The target is a protein annotated as containing a putative restriction endonuclease domain. Its binding site combines a helix bearing acidic residues, a short stretch of strand and the neighbouring loops.

Target sequence: MTTTTKQRITTAEELMDMPGDGHRYELVRGELRKMAPAGSEHGEVASDINASLNLYVKANGLGRTYAAETGFFLGTDPDHVRAPDVAFVRRERTEAIGRPDGYWPEAPDLAIEVISPNDRYTEVDEKVADWLAAGTRMVVVVNPRNKTVKVHRSPTDVATLTIADILDGSDVVPGWQMPITDIFAN

Starting design, a helical minibinder of 89 residues: MSPPEALLERFRRRARELREAYERAREESRRSPASPGRREAEFEKAAARLRGKLFIQYYRAVFLLRPYGEPILERAEAVFRDAQAFLHQ

A model of the two together, with the target as the first chain:
């Protein structure tokens, strides 16, 4: 008799061994979740943010940035693996760890999430909470639909930025700034 | 065996298993009828996967051992460095 446990992926090692099917997946406390496909607008926004951040980070030797294909190992028993649209890890940590052949082994210092039409808001809220609980210092949620950016420093420290504002890397990415108009520019 | 020693030994055992899997992957590559270039590519794909699993197991160990302090974490790091060197040869 076929058992369902042979076809269920609950660990990071099992996820790493999973054959590619063109989709990206996360493990949310032992539950495999297929990530929603991003539309072209959401892909463009994520790309523009990553380009700005990467250029600045490299020019100033601040660390490394990662795109959506990089998973971060947040915990075990049960395994928890998340993949942000854009991530930054500061230099001290990238020098200590190098270039792992799989998941990054801890939460990033900055995680940026771009909302797509296929995202469920409850799952976005959960993901933000998970980043913060795992030690991410700043979580940025970009909403192309209403052209807002929410900057989370803690569960109770949330700033909402609009088109007139500037996204500031603060103490997490010192000196990096990106006008909100540039995030949503055509 | 104390809880932190049991956790470290679990990691040490997993590292040995990954080393053995690496040796098996290399032997399978040597026996493959594929071209030399394809054999090396397939081996490197397997080796990269094993190195990724080593990272997962090391950081699982760090997560579980962190409450017990730096001396046991340093021992886990030593296990990791030895296994990592093996998986890159």
């Amino acid at each position: 008799m076929t058992t369902t446990t042979k076809q269920r992926i609950t660990t990071a090692e099992e996820l790493m061994d999973m054959p590619g099917d063109g989709h990206r997946y996360e493990l949310v406390r032992g539950e495999l979740r297929k990530m929603a496909p991003a539309g072209s607008e959401h892909g463009e926004v994520a790309s523009d943010i990553n380009a700005s951040l990467n250029l600045y980070v490299k020019a100033n030797g601040l660390g490394r940035t990662y795109a959506a294909e990089t998973g971060f190992f947040l915990g075990t028993d049960p395994d928890h693996v998340r993949a942000p649209d854009v991530a930054f890890v500061r230099r001290e940590r990238t020098e200590a760890i190098g270039r792992p052949d799989g998941y990054w082994p801890e939460a990033p210092d900055l995680a940026i999430e771009v909302i797509s039409p296929n995202d469920r808001y409850t799952e976005v809220d959960e993901k933000v909470a998970d980043w913060l609980a795992a030690g991410t210092r700043m979580v940025v949620v970009v909403n192309p639909r209403n052209k807002t950016v929410k900057v989370h420093r803690s569960p109770t420290d949330v700033a909402t930025l609009t088109i007139a504002d500037i996204l500031d890397g603060s103490d997490v990415v010192p000196g990096w700034q990106m006008p909100i108009t540039d995030i949503f520019a055509n | 065996m104390s809880p932190p020693e049991a956790l470290l030994e679990r990691f040490r055992r997993r590292a040995r298993e990954l080393r053995e899997a690496y040796e098996r992957a290399r032997e399978e590559s040597r026996r493959s009828p594929a071209s030399p270039g394809r054999r090396e590519a397939e081996f490197e794909k397997a080796a990269a996967r094993l190195r990724g699993k080593l990272f997962i197991q090391y950081y699982r160990a760090v997560f579980l051992l962190r409450p017990y302090g730096e001396p046991i974490l340093e021992r886990a790091e030593a296990v990791f460095r030895d296994a990592q060197a093996f998986l890159h040869q």

The binder lays its second helix across the target's helix (Ala12 to Asp17), its strand and following loop (Phe73 to Asp77), and another loop (Pro100 to Glu106). Each mutant carries replacements in the binder and is compared with the baseline, the best design so far. All structures and effects described here come from computational prediction, not measurement.

Arg51→His/Tyr59→Asn is expected to reduce affinity. Arg51 forms a salt bridge with target Asp101, whereas histidine offers a hydrogen bond. Asn59 still touches target Phe73 and Pro105, but without an aromatic ring. Either the lost charge pair or the smaller packing surface could be responsible.

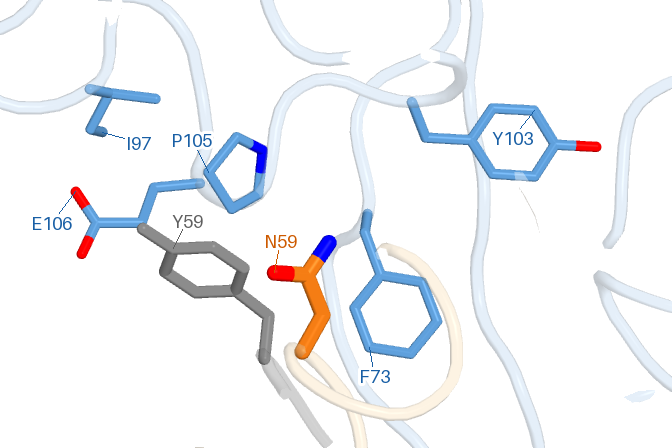
Tyr59→Asn, with the old side chain in gray, the new one in orange, and target residues including Phe73 and Pro105 in blue. Dashes in these pictures mark polar contacts in a single prediction; the discussion ignores those that don't recur across predictions.

Arg14→Asn/Ala48→Lys is predicted to stabilize the complex and becomes the baseline. Position 14, on the binder's first helix, gives up its salt bridge to target Glu13, and binder Arg60 pairs with that glutamate instead. Lys48, like the alanine before it, only grazes target Asp101. These contacts do not clearly explain the gain.

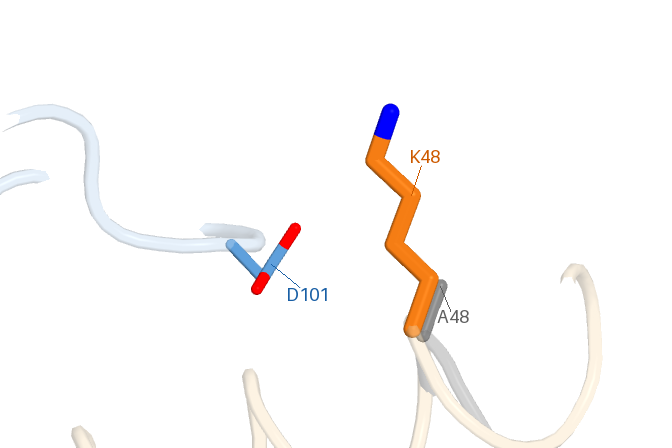
Ala48→Lys beside target Asp101.

The Lys48→Tyr/Arg49→Tyr mutant is expected to be a much weaker binder, and it cannot be placed reliably on the target. In the baseline, Arg49 pairs with target Asp17 and Lys48 lies near target Asp101. Trading two positive charges for bulky rings probably suits this acidic surface poorly.

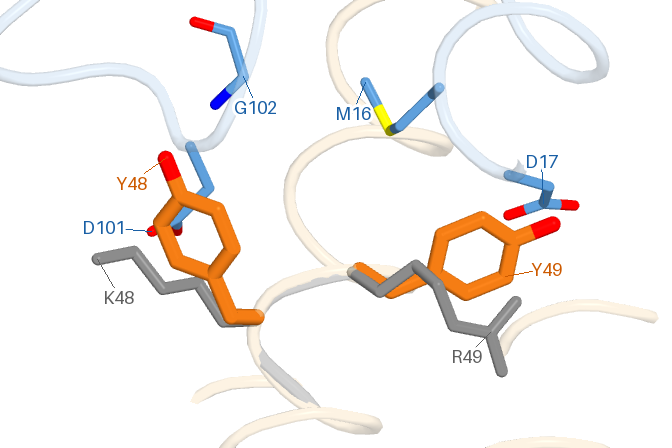
Lys48→Tyr/Arg49→Tyr laid onto the baseline pose, with target Met16, Asp17, Asp101 and Gly102.

Tyr59→Leu/Arg60→Phe is predicted to destabilize the complex greatly, leaving the binding mode uncertain. Tyr59 rests against target Phe73 and Pro105, while Arg60 bridges to target Glu13 and Asp79 and hydrogen-bonds to Thr76. Phenylalanine cannot supply those polar interactions, although the loss of the tyrosine may matter too.

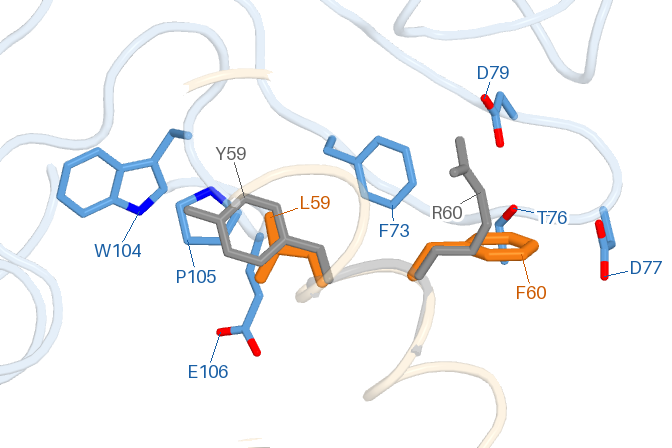
Tyr59→Leu/Arg60→Phe superimposed on the baseline pose, near target Phe73, Thr76, Asp79 and Pro105.

Phe55→Glu/Phe63→Tyr is expected to enhance affinity, and both replacements are carried forward. Phe55 simply leans on target Pro100. Glutamate keeps that contact and adds hydrogen bonds to the backbone of target Asp101 and Gly102, which may outweigh repulsion from the Asp101 side chain. Tyr63 covers target Gly75 and Thr76 as phenylalanine does. Elsewhere, binder Lys48 now pairs with Asp101, and binder Tyr59 bonds to the backbone of target Tyr103. A better grip on this loop is a plausible explanation, though neither replacement is tested alone.

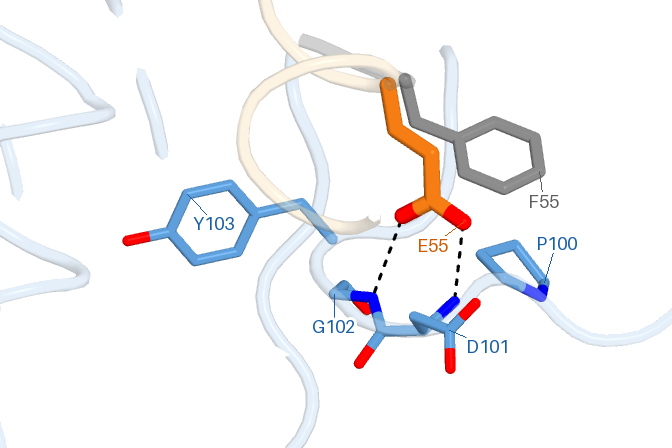
Phe55→Glu with the target loop from Pro100 to Tyr103.

With Tyr59→Ala/Arg60→Ser, affinity is expected to fall sharply, and no dependable bound structure emerges. Tyr59 by now touches target Phe73, Tyr103, Trp104 and Pro105, and Arg60 links target Glu13, Thr76 and Asp79. Alanine and serine are probably too short to reach these partners.

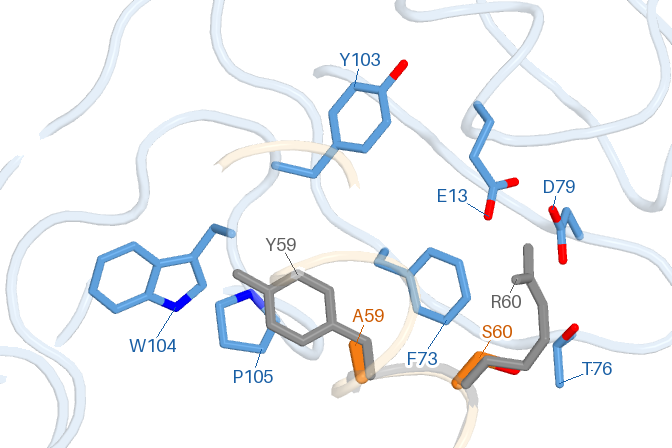
Tyr59→Ala/Arg60→Ser laid onto the baseline pose, with target Glu13, Phe73, Thr76, Asp79 and Tyr103 to Pro105.

Ile56→Met/Tyr59→Arg is predicted to destabilize the complex severely. Methionine retains the isoleucine's contacts with target Ala12, Glu13, Met16 and Tyr103 and also reaches Phe73. Arg59 gains a salt bridge to target Glu106 and a backbone hydrogen bond to Pro105, but leaves Tyr103 and Trp104. New contacts need not mean a better fit: two flexible side chains may fill this largely hydrophobic patch less well than a branched one and a ring.

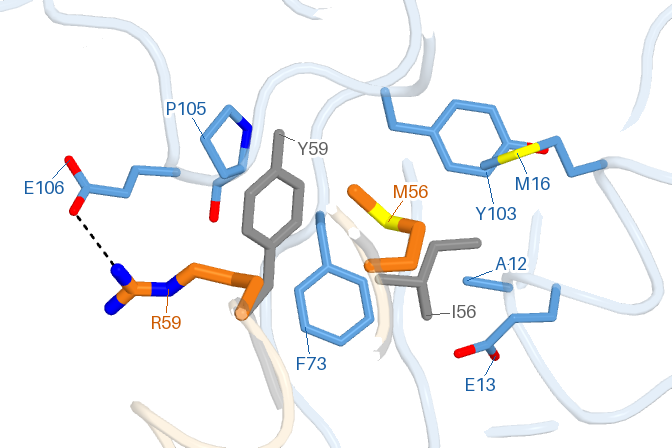
Ile56→Met/Tyr59→Arg among target residues including Met16, Phe73, Tyr103 and Glu106.

Lys48→Gln/Lys53→Arg is expected to leave affinity about the same, so the baseline stays. Gln48 loses the lysine's salt bridge and hydrogen bond to target Asp101. Arg53 preserves the salt bridge to target Asp17 and adds contact with Glu13. Either both changes are minor or they offset each other.

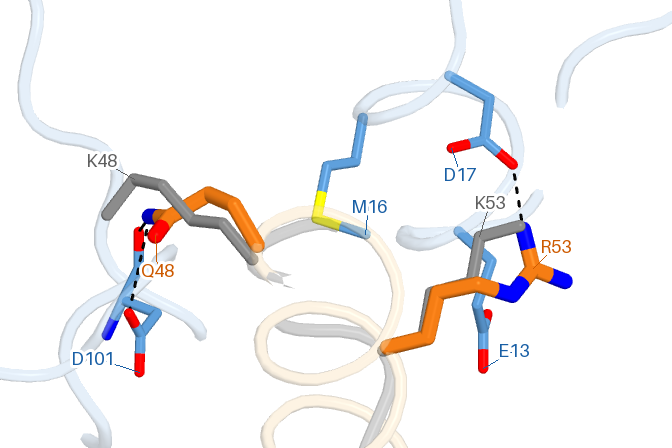
Lys48→Gln/Lys53→Arg with target Glu13, Met16, Asp17 and Asp101.

Arg49→Pro/Lys53→Tyr is expected to give a far weaker binder. Both original residues form salt bridges with target Asp17. Proline hardly reaches it, tyrosine substitutes a hydrogen bond, and binder Lys48 also loses hold of target Asp101. Besides removing a charge, proline lacks the backbone NH used in helical hydrogen bonding and may distort the binding helix.

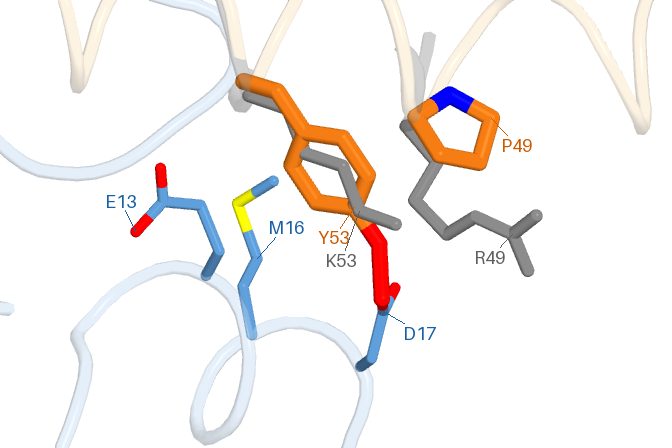
Arg49→Pro/Lys53→Tyr facing target Glu13, Met16 and Asp17.

For Tyr59→Thr/Arg60→Gln, the prediction is a greatly destabilized complex with no well-defined arrangement. Threonine has no ring to lay against target Phe73 and Pro105, and neutral glutamine cannot form salt bridges with target Glu13 and Asp79. Hydrogen-bonding ability alone appears insufficient at this pair of positions.

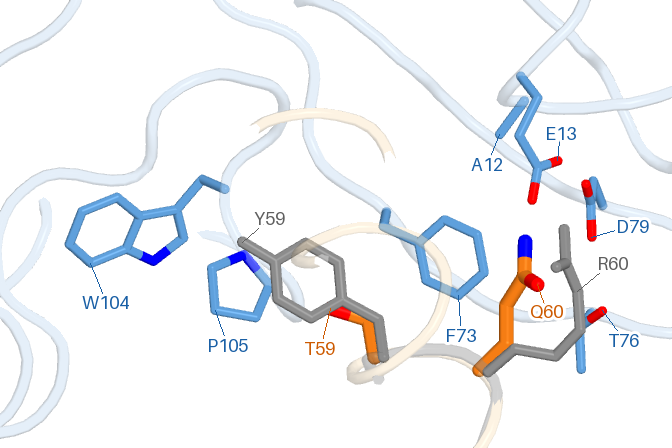
Tyr59→Thr/Arg60→Gln overlaid on the baseline pose, near target Glu13, Phe73, Thr76, Asp79 and Pro105.

The Asn14→Arg/Tyr63→Gln mutant is expected to be a stronger binder and becomes the baseline. The restored Arg14 pairs with target Glu13 again, while binder Arg60 leaves Glu13 and gains target Asp77. Where Tyr63 lies over target Gly75 and Thr76, glutamine touches Phe73 and Gly75 and hydrogen-bonds to the Thr76 backbone. Both removing and restoring Arg14 have now accompanied a gain, so its value may depend on context, or the accompanying replacements may matter more.

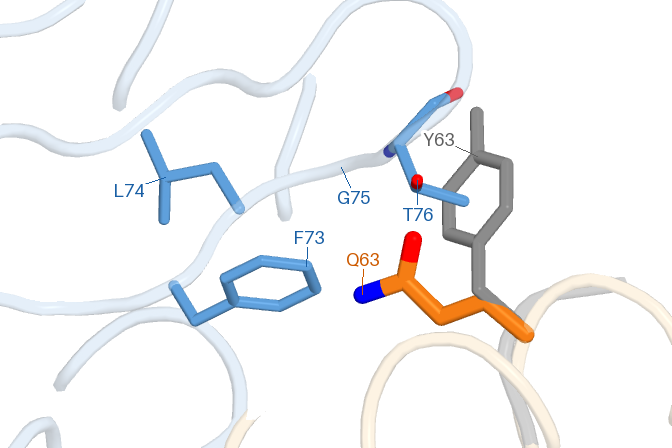
Tyr63→Gln alongside target Phe73, Leu74, Gly75 and Thr76.

Gly52→Leu/His88→Asn is expected to reduce affinity drastically, and the binder's placement becomes uncertain. Gly52 sits close to target Met16, Asp101 and Gly102, where a leucine may not fit. His88, on the third helix, only brushes target Asp101. Crowding at position 52 is the likelier cause, though it is not isolated.

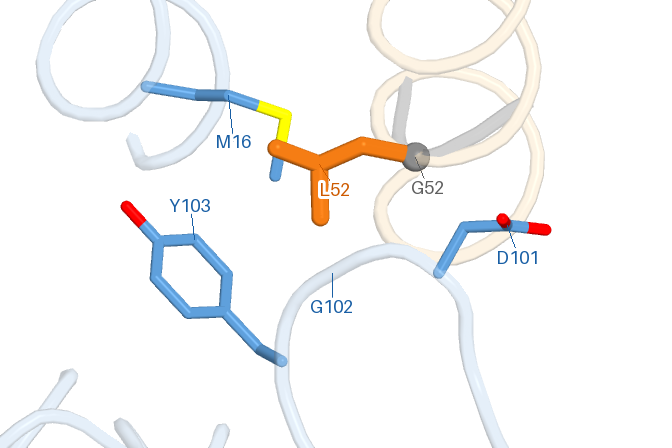
Gly52→Leu laid onto the baseline pose, with target Met16, Asp101, Gly102 and Tyr103.

Lys53→Arg/Ile56→Leu is predicted to destabilize the complex strongly. Arg53 keeps the bridge to target Asp17, but Leu56 exchanges contact with target Met16 for Phe73. Binder Arg14 loses its bridge to target Glu13, and binder Tyr59 its packing against target Tyr103. Since Arg53 appears in an earlier neutral mutant, suspicion falls on leucine, which matches isoleucine in size but branches differently.

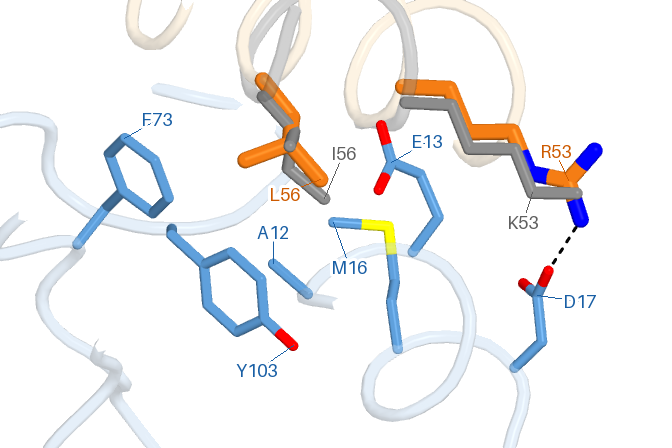
Lys53→Arg/Ile56→Leu with target residues including Met16, Asp17, Phe73 and Tyr103.

A much weaker binder is expected from Arg38→Glu/Glu55→Gly. Position 38 makes no lasting contact with the target in either form. Gly55 forfeits the glutamate's packing and backbone hydrogen bonds along target Pro100 to Gly102, and binder Tyr59 disengages from target Tyr103 and Trp104. This suggests that Glu55 helps seat the whole loop; glycine may also loosen the binder's helix.

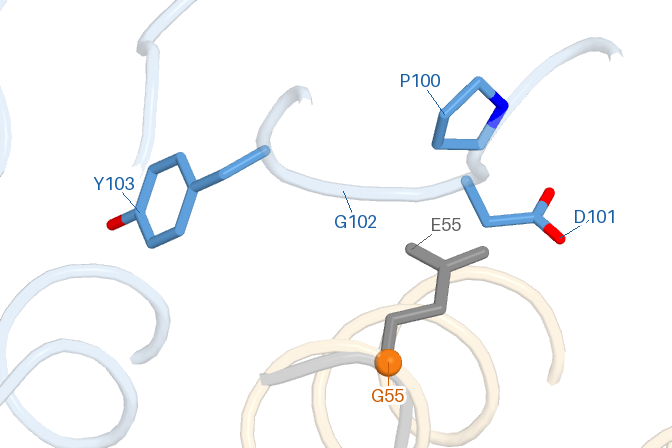
Glu55→Gly beside target Pro100, Asp101, Gly102 and Tyr103.

Arg38→Glu/Gln63→Tyr is expected to reduce affinity. Glu38 again has no steady partner, while Tyr63 returns to target Gly75 and Thr76 without the glutamine's backbone hydrogen bond or Phe73 contact. That supports a role for Gln63, although reversing the charge at position 38 could also weaken long-range attraction to the acidic site.

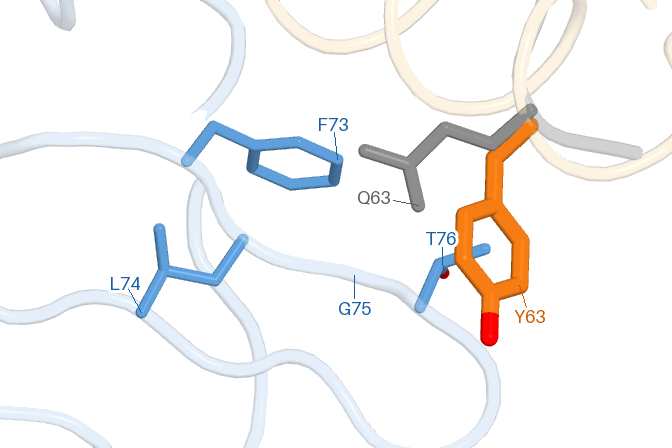
Gln63→Tyr with the target segment from Phe73 to Thr76.

Arg14→Asn/Ile56→Phe is predicted to destabilize the complex greatly. Asn14 drops the salt bridge to target Glu13. Phe56 reaches target Phe73 and Asp79 but loses Tyr103, and binder Tyr59 also loses its packing and hydrogen bond there. Because Asn14 is tolerated in earlier baselines, the bulky ring at position 56 is the more probable cause.

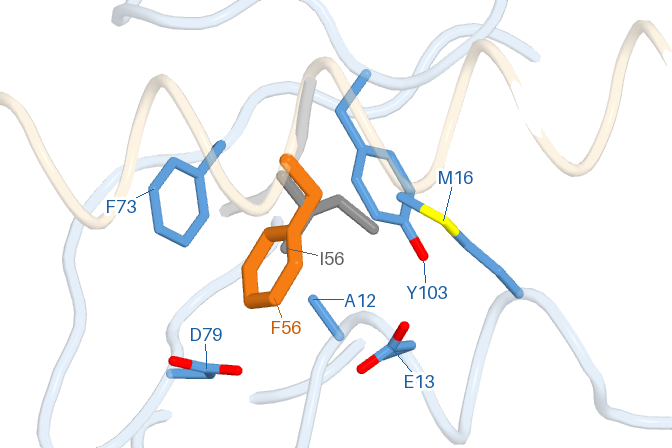
Ile56→Phe among target Ala12, Glu13, Met16, Phe73, Asp79 and Tyr103.

The best design overall is the baseline established by Asn14→Arg/Tyr63→Gln. It differs from the start by Ala48→Lys/Phe55→Glu/Phe63→Gln, has a confidently modelled interface, and is expected to be a much stronger binder.

Final sequence: MSPPEALLERFRRRARELREAYERAREESRRSPASPGRREAEFEKAAKRLRGKLEIQYYRAVQLLRPYGEPILERAEAVFRDAQAFLHQ

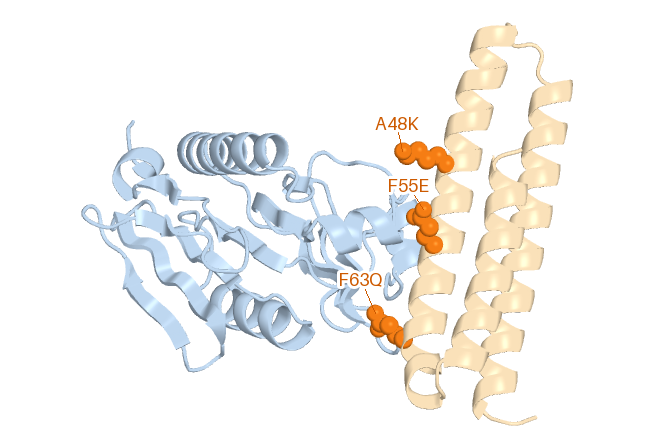
The final complex, with the target in pale blue, the binder in pale orange, and side chains that differ from the start as orange spheres.

Against this target, the predictions favor a helix with a closely fitted centre: isoleucine at binder position 56 against target Ala12, Met16 and Tyr103, tyrosine at 59 against target Phe73 and Tyr103 to Pro105, and probably glycine at 52. On either side, they favor polar side chains that bond to the target's backbone, with binder Glu55 reaching Asp101 and Gly102, and binder Gln63 reaching Thr76. They also favor positive binder residues opposite the target's acids: Arg49 and Lys53 at Asp17, Arg51 at Asp101, Arg60 at Asp77 and, less certainly, Arg14 at Glu13 and Lys48 near Asp101.

Because the replacements come in pairs, each individual preference is an inference. Taken together, the predictions argue against reshaping position 56, replacing Tyr59 and Arg60, removing the charges facing target Asp17, adding bulk at 52, or introducing proline at 49 or glycine at 55.